Case study of an antibody Fv designed against a WYL domain protein

The target was a WYL domain-containing protein from Bacillota, or possibly one domain of it: MRKSGRCSLKPKLEFADVLATLQTNIKIRIHKSIVDRVLDYCSYENFIPDDKEHYIVSFPFIENDYYYDIVLSFGDKCVCLEPLHVREKMKQRIYDIASLYKK

The starting Fv, with heavy and light chains each numbered sequentially, was: VH: EVQLVESGGGLVKPGGSLRLSCAASGFTFSDAQMNWVRQAPGKGLEWVGRIGSKMFDYPTDYAAPVKGRFTISRDDSKNTLYLQMNSLKSEDTAVYYCTTGPLSVSSNSIFAYWGQGTLVTVSS VL: QSVLTQPPSVSGAPGQRVTISCTGSSSFISNRNQFYWYQQLPGTAPKLIIYGNNKRSSGVPDRFSASKSGPSASLAITGLQAEDEADYYCQSYDLSSDGDPVFGTGTKVTVL

Predicted structure:
């Protein structure tokens, strides 16, 4: 049984196989205050202490709106480091959100 | 292919100063967190401190016994890590190792690569 | 100051199994800590052999294994060989002091 906090329903076999082949890991830096939230998605084995208050995390990721939204939900406690194209798309999404609040 | 080469160790009197260097190659140095670890003769390993990457404006952390006396710095243009040691004491006598953690998202270790070490002896 | 305690030495004949314990207090070590293991051959720098509690580094024989239970970690070497004679250190981080790295006291493995 997988971790229950984000327990996925069993998809059709073909869909699950496609998702597995698309999933990769990205490098994020998180503040320690959100460790429990990040642990909903991966084990502590994916964490490396970066400084007194931060970890670098190998975070499971698929390049779709769902996973971008998960990482965005971490707010200012998380920054995507690698790969560059994911980091750049994250920046663009943050800019687009900020633009809605300019006026 | 990652290489870390420490230098600058030697004999110094108590109260003196010494600067160690660590030349790095085989990875993108500016992206890496770097650490110093020391080992007194016949004793165990002891973490000394760390310096973060350029992206985070090089934050530093130190172990309590060296805080205020040691300063970690780096020059990314020279791929070089430094340890400035001031007010040296006999208990600072050790081999000093330069270390770095994982260089990829698929690796998960904070002391994956080690240099050969350089000996610092603090004696009157 | 936080300490990871290891036995000072263990020994075994060639082909035997030896184990090395690594224990911290529950105020320092929890079920969220990861344990790492390092081998230091005489006159050399330490080498990472186990990361993430139980994962072997590349090139490390499968006769090396590790496990974790509560505030304790254990390294096992089966089929002990002469080249395994070295000092072994566990390492984790100190949750009470913002994740600073802490090394174990070290264990000398002697092959009889």
């Amino acid at each position: 049984m997988r971790k229950s906090g984000r327990c996925s329903l069993k998809p059709k076999l073909e869909f699950a196989d496609v998702l597995a082949t698309l999933q990769t890991n990205i490098k994020i830096r998180i503040h320690k205050s959100i460790v429990d939230r990040v642990l909903d998605y991966c084990s502590y084995e994916n964490f490396i202490p970066d400084d007194k208050e931060h970890y670098i995390v190998s975070f499971p990721f698929i390049e779709n709106d769902y996973y971008y939204d998960i990482v965005l939900s971490f707010g200012d406690k998380c920054v995507c480091l690698e790969p560059l194209h994911v980091r750049e798309k994250m920046k663009q999404r943050i800019y687009d959100i900020a633009s809605l609040y300019k006026k | 292919e990652v290489q870390l080469v420490e230098s600058g160790g030697g004999l110094v009197k108590p109260g003196g100063s010494l600067r160690l260097s660590c030349a790095a190659s085989g990875f993108t140095f500016s992206d890496a967190q770097m650490n110093w670890v020391r080992q007194a003769p016949g004793k165990g390993l002891e973490w000394v401190g760390r310096i973060g990457s350029k992206m985070f404006d090089y934050p530093t952390d130190y172990a309590a016994p060296v805080k205020g006396r040691f300063t970690i710095s780096r020059d990314d243009s020279k791929n070089t890590l430094y340890l400035q040691m001031n007010s040296l004491k006999s208990e600072d006598t050790a081999v000093y190792y330069c270390t770095t953690g994982p260089l990829s998202v698929s690796s998960n270790s904070i002391f994956a690569y080690w240099g050969q070490g350089t000996l610092v002896t603090v004696s009157s | 100051q936080s300490v990871l305690t290891q036995p000072p030495s263990v020994s075994g004949a060639p082909g035997q199994r030896v184990t090395i314990s690594c224990t911290g207090s529950s105020s320092f070590i929890s079920n969220r800590n990861q344990f790492y293991w390092y081998q230091q051959l005489p006159g050399t720098a330490p080498k990472l052999i186990i990361y993430g509690n139980n994962k072997r580094s590349s090139g490390v024989p499968d006769r090396f294994s590790a496990s974790k239970s509560g505030p304790s970690a254990s390294l096992a070497i089966t089929g002990l060989q002469a080249e395994d004679e070295a000092d072994y250190y566990c390492q984790s981080y100190d949750l009470s002091s913002d994740g600073d790295p802490v090394f174990g006291t070290g264990t000398k493995v002697t092959v009889l």

All structures and effects on binding described here were inferred by computation, not observed in experiments.

The first step, heavy F56->L + light Y93->S, was predicted to be harmful. It replaced aromatic rings in CDR-H2 and CDR-L3 with smaller side chains. Neither the starting design nor the variant had a reliable placement on the target, so no contact could explain the decline. The starting design remained the parent.

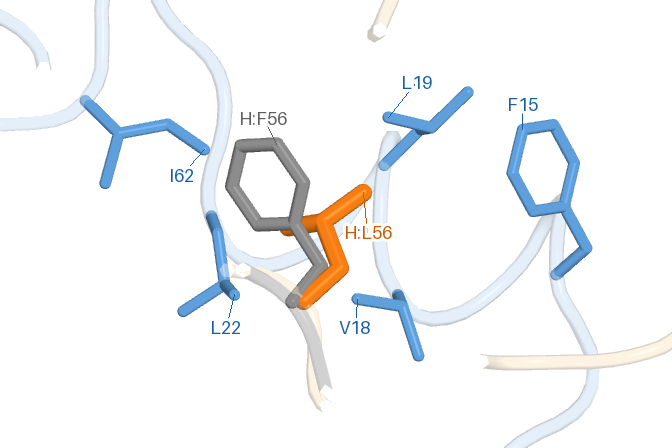
Heavy F56->L near target F15, L19 and I62, with the old side chain gray, the new one orange and the target blue. These views use one predicted model apiece and draw its polar contacts as dashes; some don't hold up in repeat predictions, and the text doesn't count them.

Heavy R50->S + light R32->I + light G52->S was predicted to be deleterious. Two positive charges were removed and a CDR-L2 glycine gained a side chain, but the binding mode stayed uncertain and the cause unknown. The parent was kept.

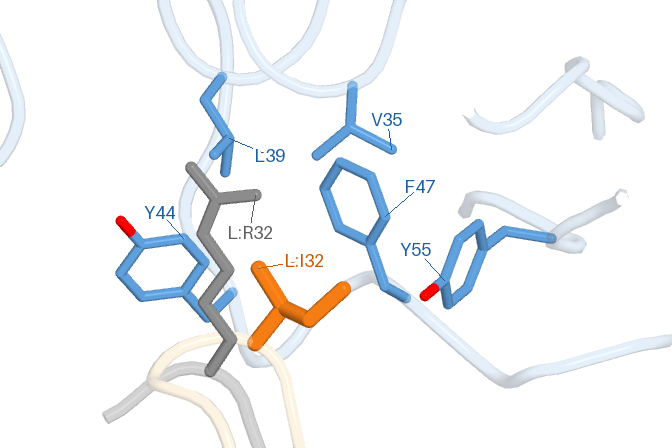
Light R32->I near target L39, Y44 and F47.

The next step, heavy V105->Y + light R32->Q, was predicted to be helpful. A defined complex emerged, with heavy Y105 in CDR-H3 lying against target K27 and L81, and light Q32 in CDR-L1 against target Y44. The longer reach of tyrosine may have let it cover the leucine and the lysine's hydrocarbon stem, although the two mutations could not be judged separately. This variant became the parent.

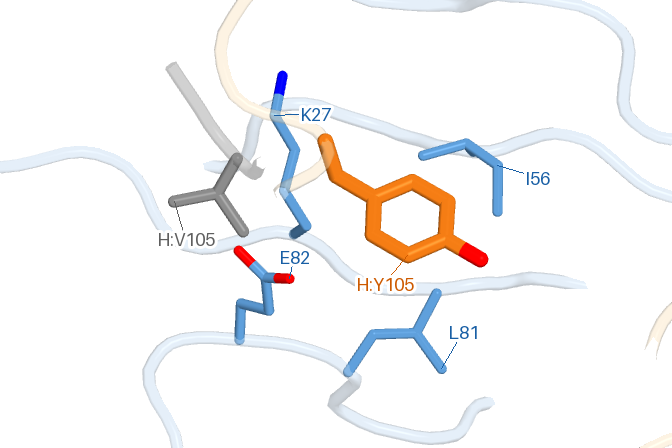
Heavy V105->Y near target K27, I56, L81 and E82.

Together, heavy D31->E + heavy M55->E + heavy Y105->R were predicted to be beneficial. In CDR-H2, heavy M55 had rested on target V79, L81 and R87, and the glutamate exchanged that packing for a salt bridge to R87. Heavy R105 kept the contact with L81, added one with R87 and hydrogen-bonded through its backbone to target E82, while heavy S106 took over at K27. Heavy position 31 made no lasting contact before or after. The new polar bonds plausibly outweighed the closeness of two positive charges, heavy R105 and target R87. All three mutations were carried forward.

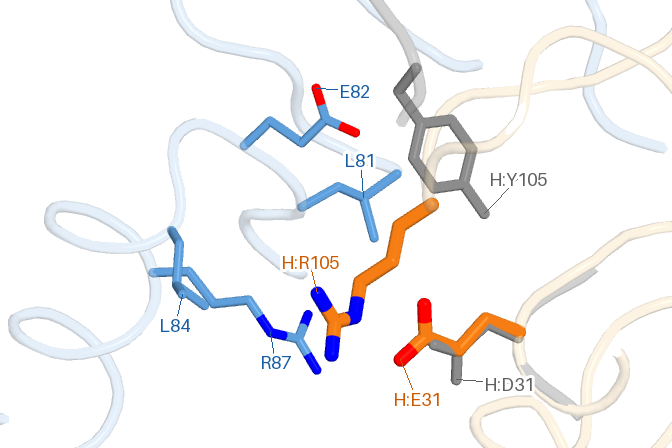
Heavy Y105->R and heavy D31->E with target L81, E82, L84 and R87.

Heavy S104->H + heavy N108->F + light Q32->H was predicted to be very harmful. In the parent, heavy S104 hydrogen-bonded to target E82, heavy N108 to target D50, and light Q32 to the backbone of target Y44. The variant had no dependable binding mode and was discarded. Rings may have fitted these polar sites poorly, and phenylalanine could not replace the asparagine's side-chain hydrogen bond.

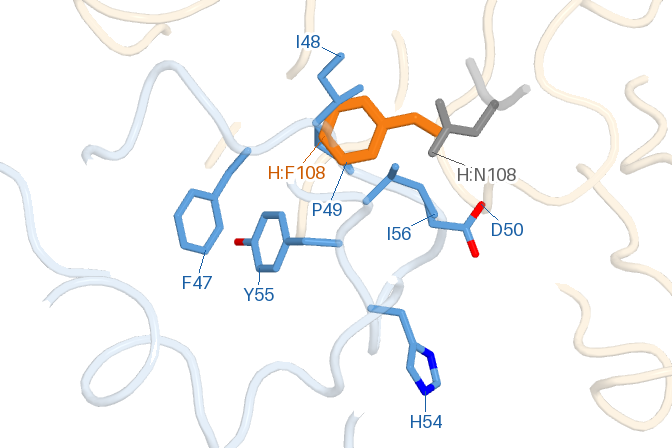
Heavy N108->F near target I48, P49, D50 and I56.

The pairing heavy R50->M + heavy S106->G was predicted to be strongly deleterious. Heavy R50 in CDR-H2 had lain against target D51, and heavy S106 against target K27. The step removed a positive charge beside an acid and a small side chain from CDR-H3, and either could have explained why the complex became uncertain. The parent stood.

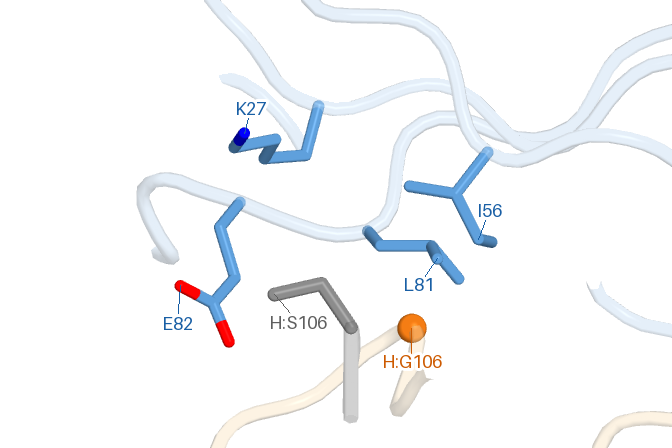
Heavy S106->G near target K27, I56, L81 and E82.

Heavy S106->I + light S97->R was predicted to be harmful. The isoleucine kept the contact with target K27 and also reached I56. In CDR-L3, however, light position 97 lost its backbone hydrogen bond to target K52, and light Y93 left target I48. An arginine near that lysine may have been repelled, or the branched isoleucine may have shifted the fit. Neither mutation was kept.

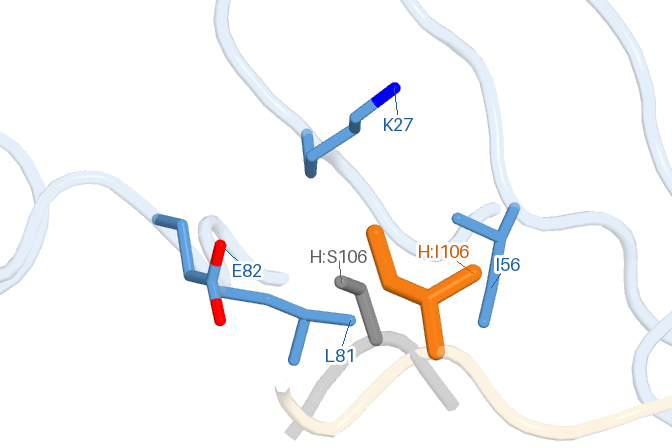
Heavy S106->I near target K27, I56, L81 and E82.

For heavy E55->S + heavy R105->G, the effect was predicted to be severely deleterious. Serine could not form the salt bridge to target R87, and glycine had no side chain to lay over L81 and R87. The model no longer settled on a complex, suggesting that this patch needed at least one of the two long side chains. Both stayed in the parent.

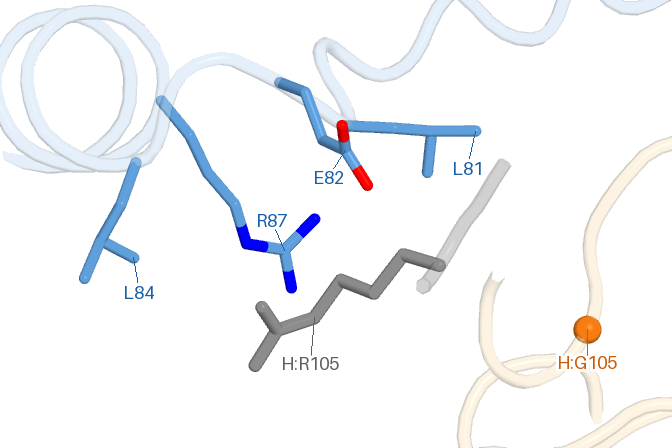
Heavy R105->G near target L81, E82, L84 and R87.

Light D98->M, made alone, was predicted to be highly harmful. The CDR-L3 aspartate had sat against target K52, and with methionine the Fv lost its reliable placement. Although no salt bridge had been modelled there, a short acid probably suited the lysine better than a longer nonpolar chain, or helped shape the loop. The aspartate was retained.

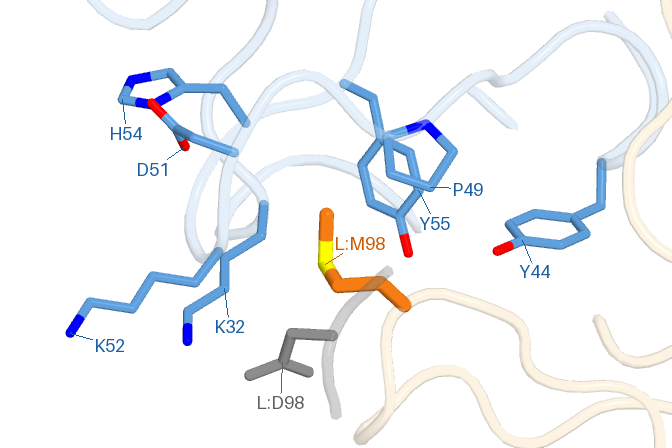
Light D98->M near target P49, D51 and K52.

Heavy R50->A + heavy F56->S + heavy P59->L, all in CDR-H2, was predicted to be strongly deleterious. Heavy R50 had contacted target D51, heavy F56 had covered target R29, V79 and L81, and heavy P59 had only grazed R29 and D51. Removing two large side chains and a rigid proline probably cost both packing and loop shape. No clear binding mode survived, and the variant was dropped.

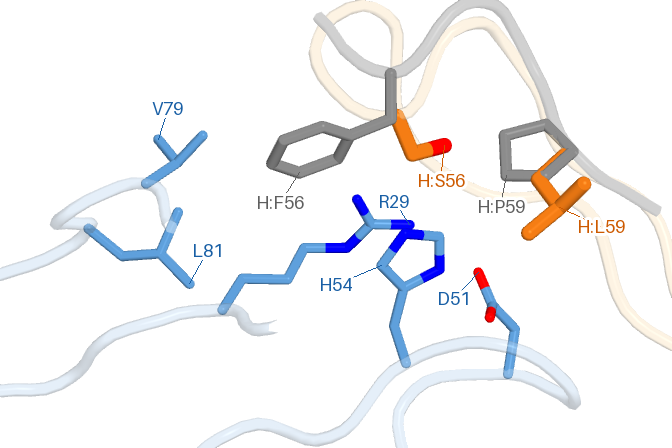
Heavy F56->S and heavy P59->L near target R29, D51, V79 and L81.

On its own, heavy S106->G was predicted to be neutral. Glycine merely brushed target K27, I56 and L81, but heavy S104 gained a hydrogen bond to K27 and heavy R105 settled against E82. Light Q32 lost its bond to the target Y44 backbone. These shifts apparently balanced, and the parent was unchanged. The result pointed to heavy R50->M, alone or in combination, as the trouble in the earlier pairing.

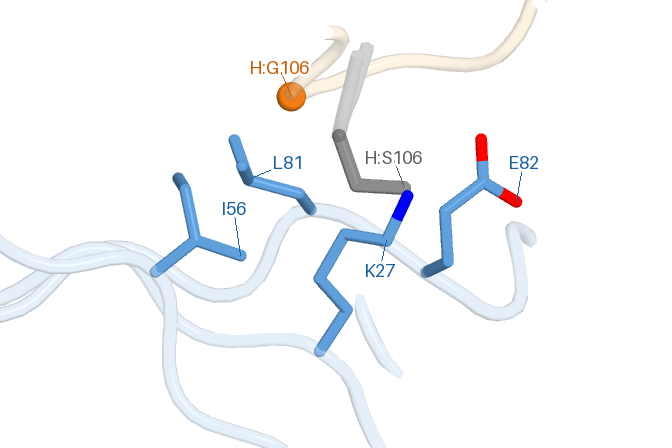
Heavy S106->G beside target K27, I56, L81 and E82.

The step heavy R50->L + light L95->Q + light G99->N was predicted to be very harmful. In the parent's CDR-L3, light L95 had no lasting contact and light G99 only skimmed target P49. The complex again became uncertain once the arginine beside target D51 was gone, although replacing the glycine could also have distorted its loop. The parent was kept.

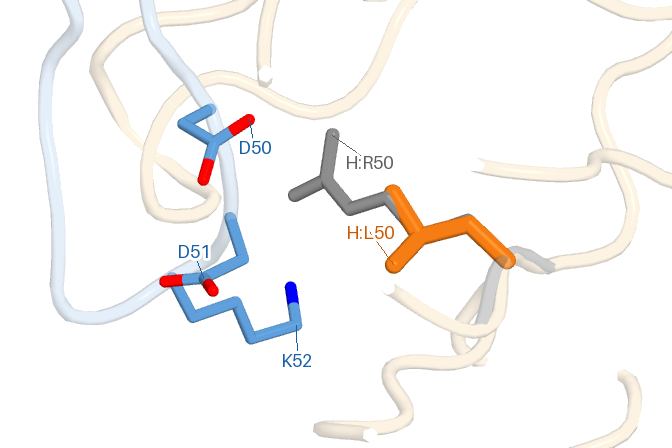
Heavy R50->L near target D50, D51 and K52.

Heavy F56->L + heavy S104->V + heavy S106->N was likewise predicted to be strongly deleterious, and was set aside. Leucine offered less surface than the ring to target R29, V79 and L81, valine lacked the hydroxyl for bonding to target E82, and asparagine added bulk beside target K27. With no trustworthy complex to inspect, their separate effects were unclear.

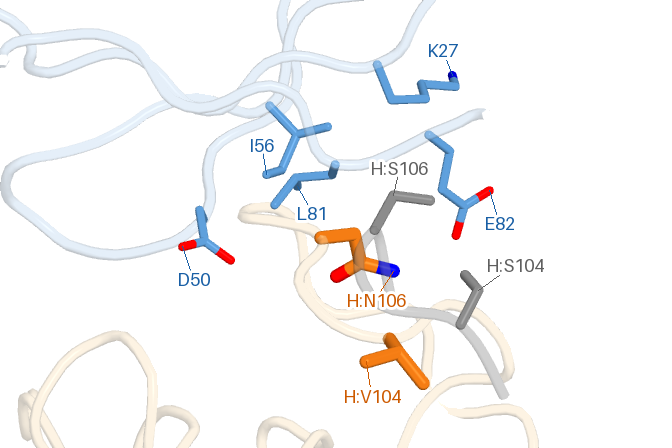
Heavy S106->N and heavy S104->V near target K27, I56, L81 and E82.

The single mutation heavy A32->K was predicted to be helpful. Neither residue at this CDR-H1 position held a contact with the target, and neighboring heavy Q33 lost a hydrogen bond to target D50. The contacts therefore did not explain the gain, which may have come from loop shape or overall charge. The variant became the parent.

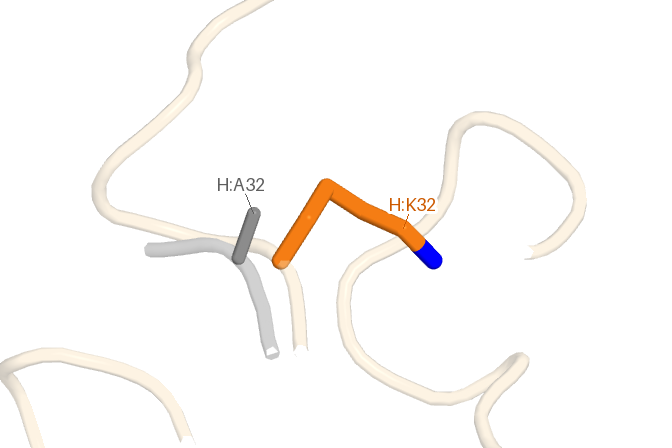
Heavy A32->K, with no target residue close enough to be drawn.

Heavy I110->W + light N33->I + light S97->D was predicted to be beneficial. The CDR-H3 tryptophan just reached target I48, which the isoleucine had not, and light position 33 stayed out of steady contact. Light D97 lost the backbone hydrogen bond to target K52, as arginine had, so that bond appeared dispensable. A negative charge may have suited the lysine's surroundings better, but the contacts explained little and no mutation was isolated. All three were kept.

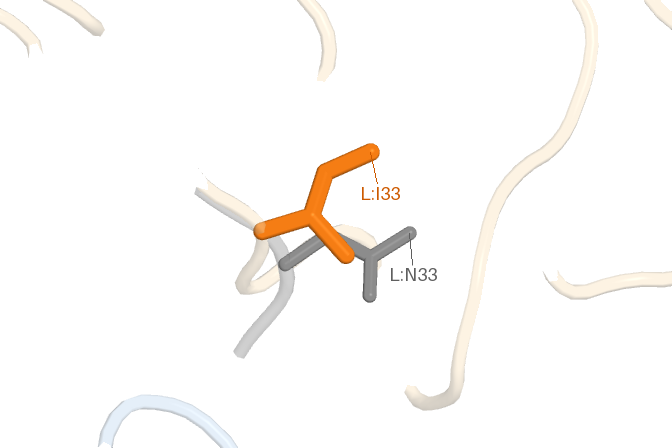
Light N33->I, with no target residue near enough to be shown.

That variant was the best overall, predicted to be much better than the start and to form a well-defined interface. It carried heavy E31, K32, E55, R105 and W110 with light Q32, I33 and D97: VH: EVQLVESGGGLVKPGGSLRLSCAASGFTFSEKQMNWVRQAPGKGLEWVGRIGSKEFDYPTDYAAPVKGRFTISRDDSKNTLYLQMNSLKSEDTAVYYCTTGPLSRSSNSWFAYWGQGTLVTVSS VL: QSVLTQPPSVSGAPGQRVTISCTGSSSFISNQIQFYWYQQLPGTAPKLIIYGNNKRSSGVPDRFSASKSGPSASLAITGLQAEDEADYYCQSYDLSDDGDPVFGTGTKVTVL

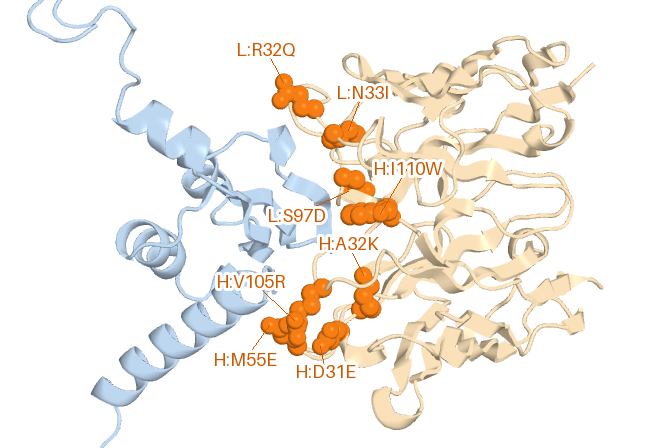
The whole final complex, with the target pale blue, the binder pale orange and side chains that differ from the start as orange spheres.

The predictions favored a binder that covered the target's exposed nonpolar residues and met the charges around them. At one patch, this meant an aromatic at heavy 56 over target R29 and L81, an acid at heavy 55 for R87, and a long side chain at heavy 105 across L81 and R87. Small polar residues suited the rest of the CDR-H3 contact, with heavy S104 and S106 bonding to target E82, heavy N108 to D50 and heavy S109 to the P49 backbone, though glycine was tolerated at heavy 106. The target's D51 and K52 favored opposite charges, heavy R50 and light D98. Light F28 and I29 supplied nonpolar packing on target Y44, and light Y93 and L95 on the I48 and P49 stretch.

The predictions argued most directly against replacing light D98 with methionine. They also disfavored removing heavy R50, shrinking heavy F56, stripping both side chains from target R87, and placing bulky or nonpolar residues at heavy 104 and 108, although those changes were only tried in combinations.